The target was a bacterial MIP18 family-like domain-containing protein.

Target sequence: MRIHDSGEAKLQRRMPAAAPAPEGAGLVEQIKARIQEVHDPEIPVNLYDLGLIYEIRPSAASRSCVIRMTLTSANCPEAQSLPVQVQQAAESVDGIDHAHVVLVWEPAWDKSMMSDEAQLHLGLL

Starting minibinder sequence: GRLSPDEAFAIGFRKMDAFMVRLERRLIALGVSEARRRAIISRAFAFIERNYLNSPEAWRRLAA

Predicted starting complex, target first:
Amino acid sequence: MRIHDSGEAKLQRRMPAAAPAPEGAGLVEQIKARIQEVHDPEIPVNLYDLGLIYEIRPSAASRSCVIRMTLTSANCPEAQSLPVQVQQAAESVDGIDHAHVVLVWEPAWDKSMMSDEAQLHLGLL
Amino acid sequence: GRLSPDEAFAIGFRKMDAFMVRLERRLIALGVSEARRRAIISRAFAFIERNYLNSPEAWRRLAA
């Protein structure tokens, strides 16, 4: 989805950085924190707050993680690198050797899936 | 009845995880080094990824 200008000269930057995972956090929270560093190429919001990450399923025993995610548009060429960036983010977590990202198109992403903070930041609330 | 995609994925992932836990435990019992265990686990995950993780139909096969 493209964001249309409001018609005013407002400079809108990225949302404030999410807090790092607390010390001792489980794998899901650690992976979430890394994904929050990955940003959409057009919308100044990280992929987690955009609501693009549908599931994070780590396994400590196998040192692996499977992530189900979507994209805001199937046709955006710059967004085609996002699944690789999410995979790399998950693999940066201690305890995860391999991650696999599954792109899904159901449910279709909608702007209401964004976190409340992201919607406020973009002026949608 | 027939599993939804979300149910199939959840059940299939639990079966994959249980399999990987059992594999690691057996490799420890056989005295396989940690480095070799991680390599074996990595190959097992890649096999499951290719064959069972990329579509709802594959998820249903994994869950069965």

All structures were computed, and every statement about binding came from a prediction of the interface, not from a measurement.

## Mutant 1: positions 13 and 45

Combining p.Phe13Leu and p.Phe45His made predicted binding weaker than in the starting binder, which remained the reference, the design to beat. Binder Phe13 had rested against target Arg57 and Val66, and binder Phe45 against target Ser64, Val66, His98 and His100. The mutant could not be placed reliably on the target. Smaller side chains may have covered these strands less well, but the two effects could not be separated.

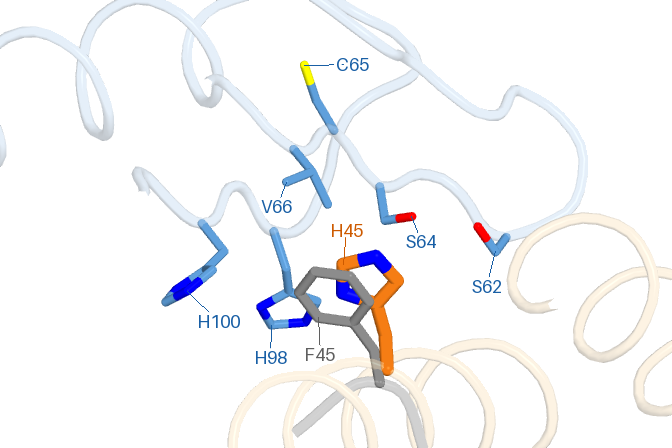
The p.Phe45His mutation overlaid on the reference pose near target Ser64, Val66, His98 and His100, with the old side chain gray, the new one orange and target residues blue. In every panel, a dashed line is a polar contact in that particular model; the text counts only contacts that most of the models share.

## Mutant 2: positions 13 and 20

The pair p.Phe13Tyr and p.Met20His was expected to reduce affinity. In the binder's first helix, Phe13 had met target Arg57 and Val66, while Met20 had leaned on target Ser62. Both replacements added polar groups, which can be costly to bury, although no dependable model emerged to test that idea.

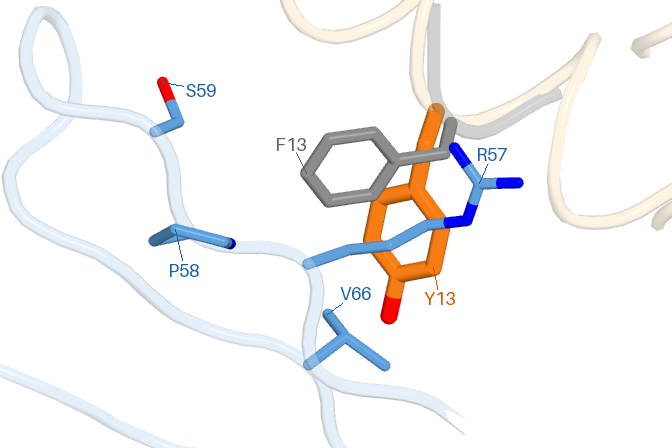
The p.Phe13Tyr mutation on the reference pose, beside target Arg57, Ser59 and Val66.

## Mutant 3: positions 6 and 38

With p.Asp6Pro and p.Arg38Trp, predicted binding was weaker. Binder Asp6 had formed a salt bridge with target Arg68, and binder Arg38 another with target Asp97. The mutant's position was uncertain, but neither proline nor tryptophan carries the charge those pairings require, so losing either could have contributed.

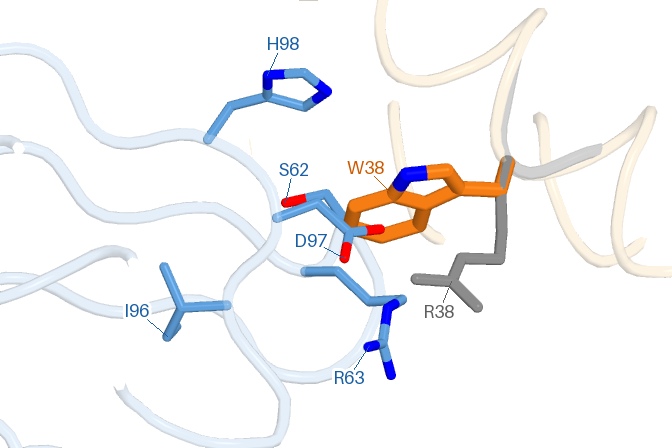
The p.Arg38Trp mutation on the reference pose, near target Arg63, Asp97 and His98.

## Mutant 4: position 17

On its own, p.Asp17Ser weakened predicted binding. Asp17, in the binder's first helix, had made a hydrogen bond to target Ser59. Serine can also form hydrogen bonds, but it is shorter and uncharged and may have failed to span the gap. The modelled complex was too uncertain to confirm this.

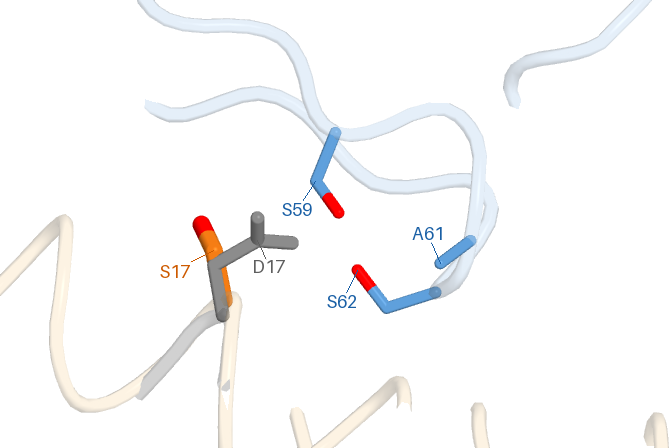
The p.Asp17Ser mutation on the reference pose, with target Ser59, Ala61 and Ser62.

## Mutant 5: positions 46 and 48

Together, p.Ala46Arg and p.Ile48Tyr were expected to enhance affinity, and this mutant became the reference. Neither original residue, both in the binder's second helix, had touched the target consistently. The longer Arg46 just reached target His98, while Tyr48 still had no regular partner there. So faint a contact did not explain the gain, and neither mutation could be credited alone.

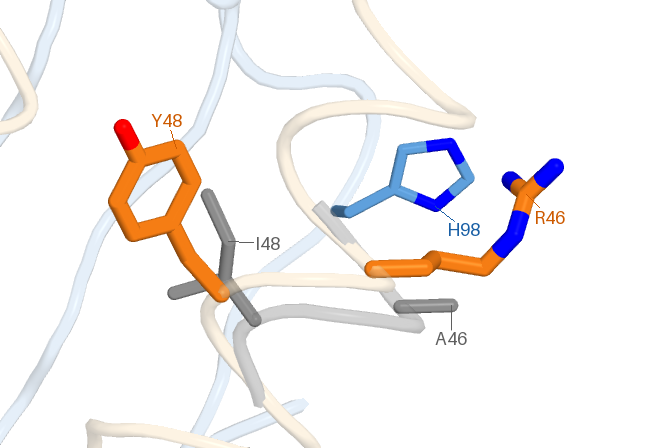
The p.Ala46Arg and p.Ile48Tyr mutations, shown with target His98.

## Mutant 6: positions 49 and 59

Introducing p.Glu49Tyr and p.Trp59Phe left predicted binding far weaker. Binder Glu49 had lain against target His100 and hydrogen-bonded to it, whereas Trp59, in the binder's third helix, had only grazed target Val102. No convincing bound arrangement was found. Losing the carboxylate beside the histidine was a plausible cause, though the smaller ring at position 59 might also have mattered.

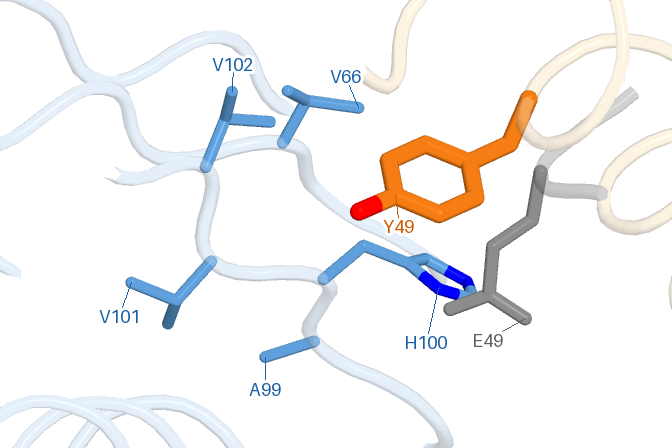
The p.Glu49Tyr mutation near target Val66, His100 and Val102.

## Mutant 7: position 9

After p.Phe9Tyr, predicted binding was stronger, and the mutation joined Arg46 and Tyr48 in the reference. Phe9, in the binder's first helix, had contacted target Glu55, Arg57, Val66 and Arg68. Tyr9 kept target Arg68 but otherwise lay against target Val102 and Val104. Elsewhere, binder Asn54 lost its hydrogen bond to target His100. The added hydroxyl showed no hydrogen bond to the target, so the benefit may have come from a better seat for the ring.

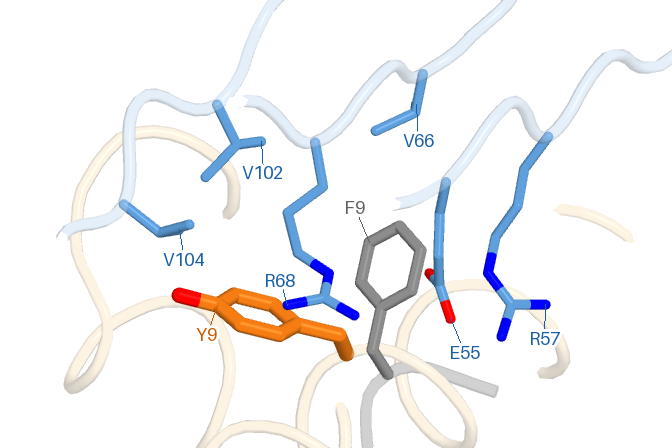
The p.Phe9Tyr mutation among target Glu55, Arg57, Val66, Arg68, Val102 and Val104.

## Mutant 8: position 42

The mutation p.Ser42Asn was expected to reduce affinity sharply. At this site in the binder's second helix, serine and asparagine both touched target His98 and hydrogen-bonded to it, and binder Asn54 even regained its bond to target His100. These contacts did not account for the loss: keeping a hydrogen bond was no guarantee of keeping predicted affinity.

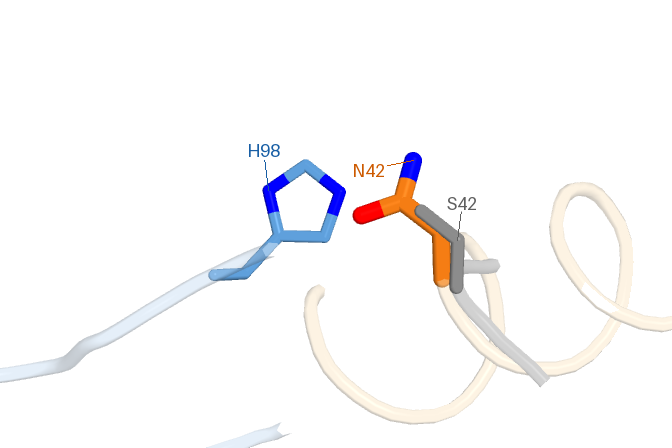
The p.Ser42Asn mutation beside target His98.

## Mutant 9: position 20

Predicted binding was stronger with p.Met20Phe, which was carried into the reference. Binder Met20 had contacted target Ser62, and Phe20 extended that contact to Ala61 in the same short target helix. A broad, rigid ring probably covered these small residues better than a flexible chain did. The gain came even though binder Phe45 lost its packing against target Val66.

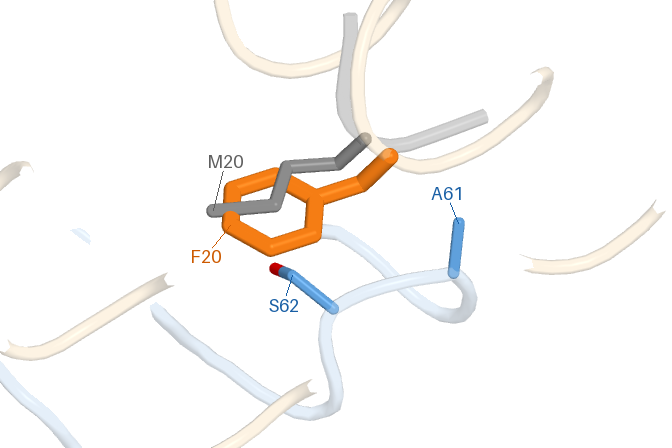
The p.Met20Phe mutation beside target Ala61 and Ser62.

## Mutant 10: position 53

The p.Leu53Asp mutant had much weaker predicted binding. Leu53, in a binder loop, had pressed against target His100 and hydrogen-bonded to it through the backbone. Aspartate could in principle keep a backbone bond, so the likelier problem was a charge replacing a nonpolar surface. Its own contacts could not be established.

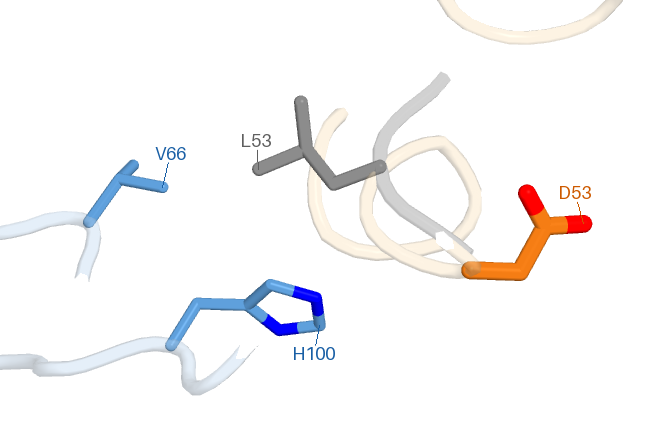
The p.Leu53Asp mutation on the reference pose, near target Val66 and His100.

## Mutant 11: positions 42 and 45

Pairing p.Ser42Arg with p.Phe45His was expected to reduce affinity greatly. Binder Ser42 had hydrogen-bonded to target His98, and binder Phe45 had covered target Ser64, His98 and His100. The mutant lacked a trustworthy placement. Arginine may have crowded a site suited to a small residue, histidine may have packed less well than phenylalanine, or both.

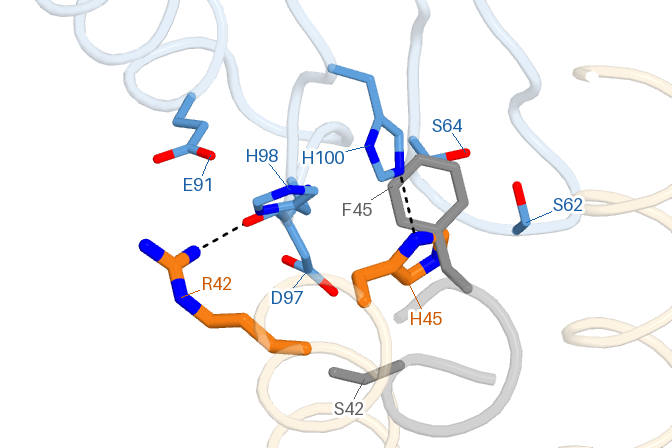
The p.Ser42Arg and p.Phe45His mutations near target Ser64, Asp97, His98 and His100.

## Mutant 12: position 10

With p.Ala10Glu, predicted binding was about the same, and the reference was kept. Binder Ala10 had only brushed target Arg57, whereas Glu10 formed a salt bridge with it. Binder Tyr9 also gained packing and a hydrogen bond with target Glu55. However, binder Arg14 came near the similarly charged target Arg57, binder Tyr9 lost target Val102, and binder Trp59 lost target Val66. The gains and losses may have cancelled, which is why a new salt bridge should be judged alongside the whole interface.

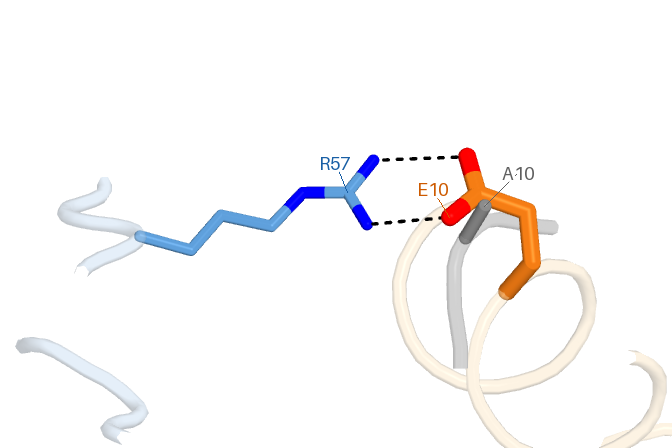
The p.Ala10Glu mutation beside target Arg57.

## Mutant 13: positions 38 and 45

The combination of p.Arg38Val and p.Phe45Ser gave far weaker predicted binding. In the binder's second helix, Arg38 had lain along target Arg63 and paired with target Asp97, while Phe45 had spanned target Ser64, His98 and His100. The new contacts were unresolved, but valine has no charge and serine no ring, so both sites probably lost something useful.

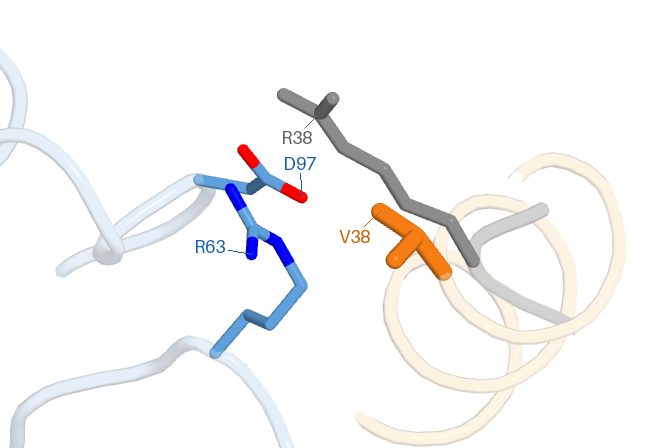
The p.Arg38Val mutation on the reference pose, with target Arg63 and Asp97.

## Mutant 14: position 13

The single mutation p.Phe13Asp was expected to reduce affinity severely. Binder Phe13 had sat against target Arg57 and Val66. Although aspartate might seem a natural partner for arginine, no well-defined complex resulted. The site appeared to need a broad nonpolar surface more than an opposite charge.

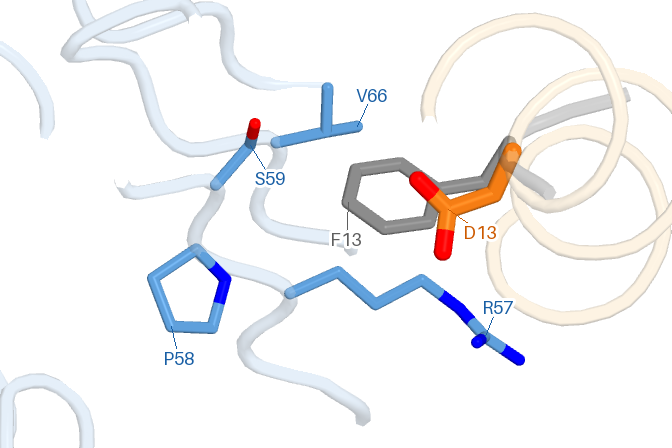
The p.Phe13Asp mutation on the reference pose, near target Arg57, Ser59 and Val66.

## Mutant 15: position 10

The mutation p.Ala10Ser left predicted binding essentially unchanged and was not adopted. Like alanine, binder Ser10 made only glancing contact with target Arg57. Together with the glutamate result, this suggested a tolerant position at the edge of the interface.

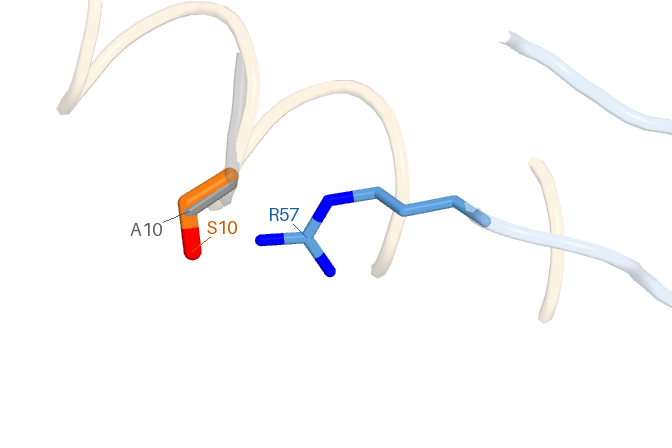
The p.Ala10Ser mutation beside target Arg57.

## Mutant 16: position 20

Following p.Phe20His, predicted binding was weaker. Binder His20 still lay against target Ala61 and Ser62, as Phe20 had, so the identity of the partners did not explain the difference. The smaller, more polar ring probably offered less hydrophobic burial over the same patch.

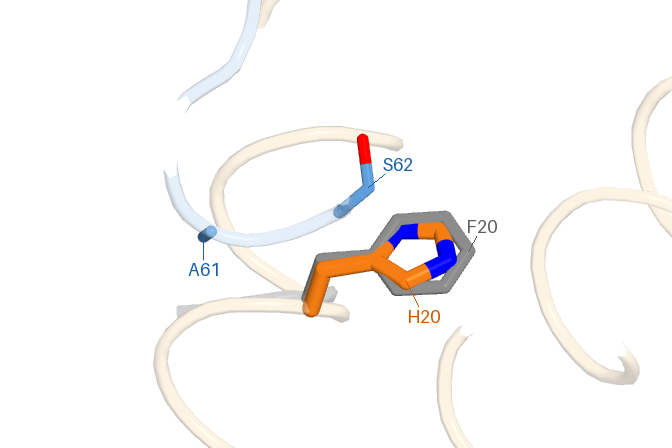
The p.Phe20His mutation next to target Ala61 and Ser62.

## Mutant 17: position 38

The charge reversal p.Arg38Glu was expected to reduce affinity by a wide margin. Binder Arg38 had formed a salt bridge with target Asp97 while lying against the positive target Arg63. Glu38 reversed this arrangement, pairing with Arg63 but sitting near the negative Asp97, and binder Ser42 gained packing against target His98. The exchange alone did not explain so large a loss, though arginine's greater reach may have suited the site better.

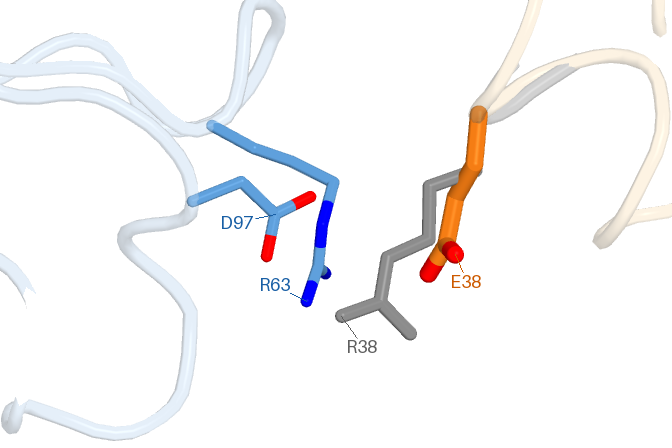
The p.Arg38Glu mutation with target Arg63 and Asp97.

## What the predictions favored

The best design was mutant 9, which carried p.Phe9Tyr, p.Met20Phe, p.Ala46Arg and p.Ile48Tyr. Its predicted binding was far stronger than that of the starting binder, and its interface was modelled with confidence.

Final sequence: GRLSPDEAYAIGFRKMDAFFVRLERRLIALGVSEARRRAIISRAFRFYERNYLNSPEAWRRLAA

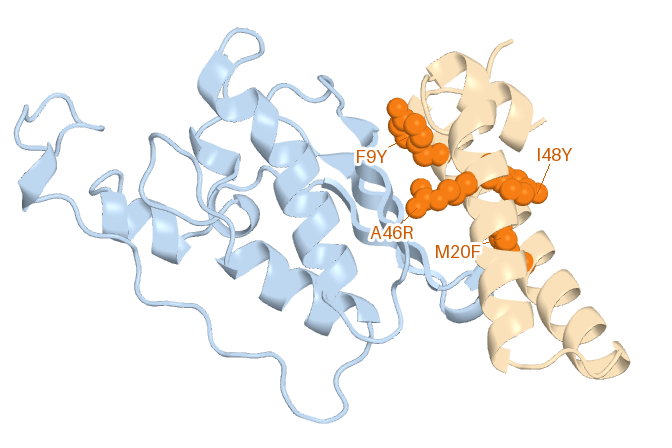
The whole final complex, with the target pale blue, the binder pale orange and the side chains that differ from the start as orange spheres.

Along the binder's first helix, the predictions favored aromatic rings: Tyr9 against target Arg68, Val102 and Val104, Phe13 against target Arg57 and Val66, and Phe20 over target Ala61 and Ser62. Acidic binder residues accompanied them, with Asp6 paired to target Arg68 and Asp17 hydrogen-bonded to target Ser59.

In the second helix, the favored binder had a long, positive Arg38 reaching target Asp97, a small Ser42 at target His98, and the Phe45 ring across target Ser64, His98 and His100. In the final model, binder Arg46 also packed against and hydrogen-bonded to target His98, although it was never tested apart from Tyr48. Binder Glu49, Asn54 and the nonpolar Leu53 gathered around target His100, while binder Ile41 met target Ser62 and binder Trp59 covered target Val66 and Val102.

Single mutations argued against aspartate at binder positions 13 and 53, serine at 17, histidine at 20, glutamate at 38 and asparagine at 42. Replacements at 6, 45, 49 and 59 also fared poorly but were tested only in pairs, so the case for keeping each was less direct. Position 10 accepted glutamate or serine without predicted benefit. Overall, the predictions favored broad aromatic packing with the existing salt bridges preserved, and gave no reward simply for placing an opposite charge beside a target arginine.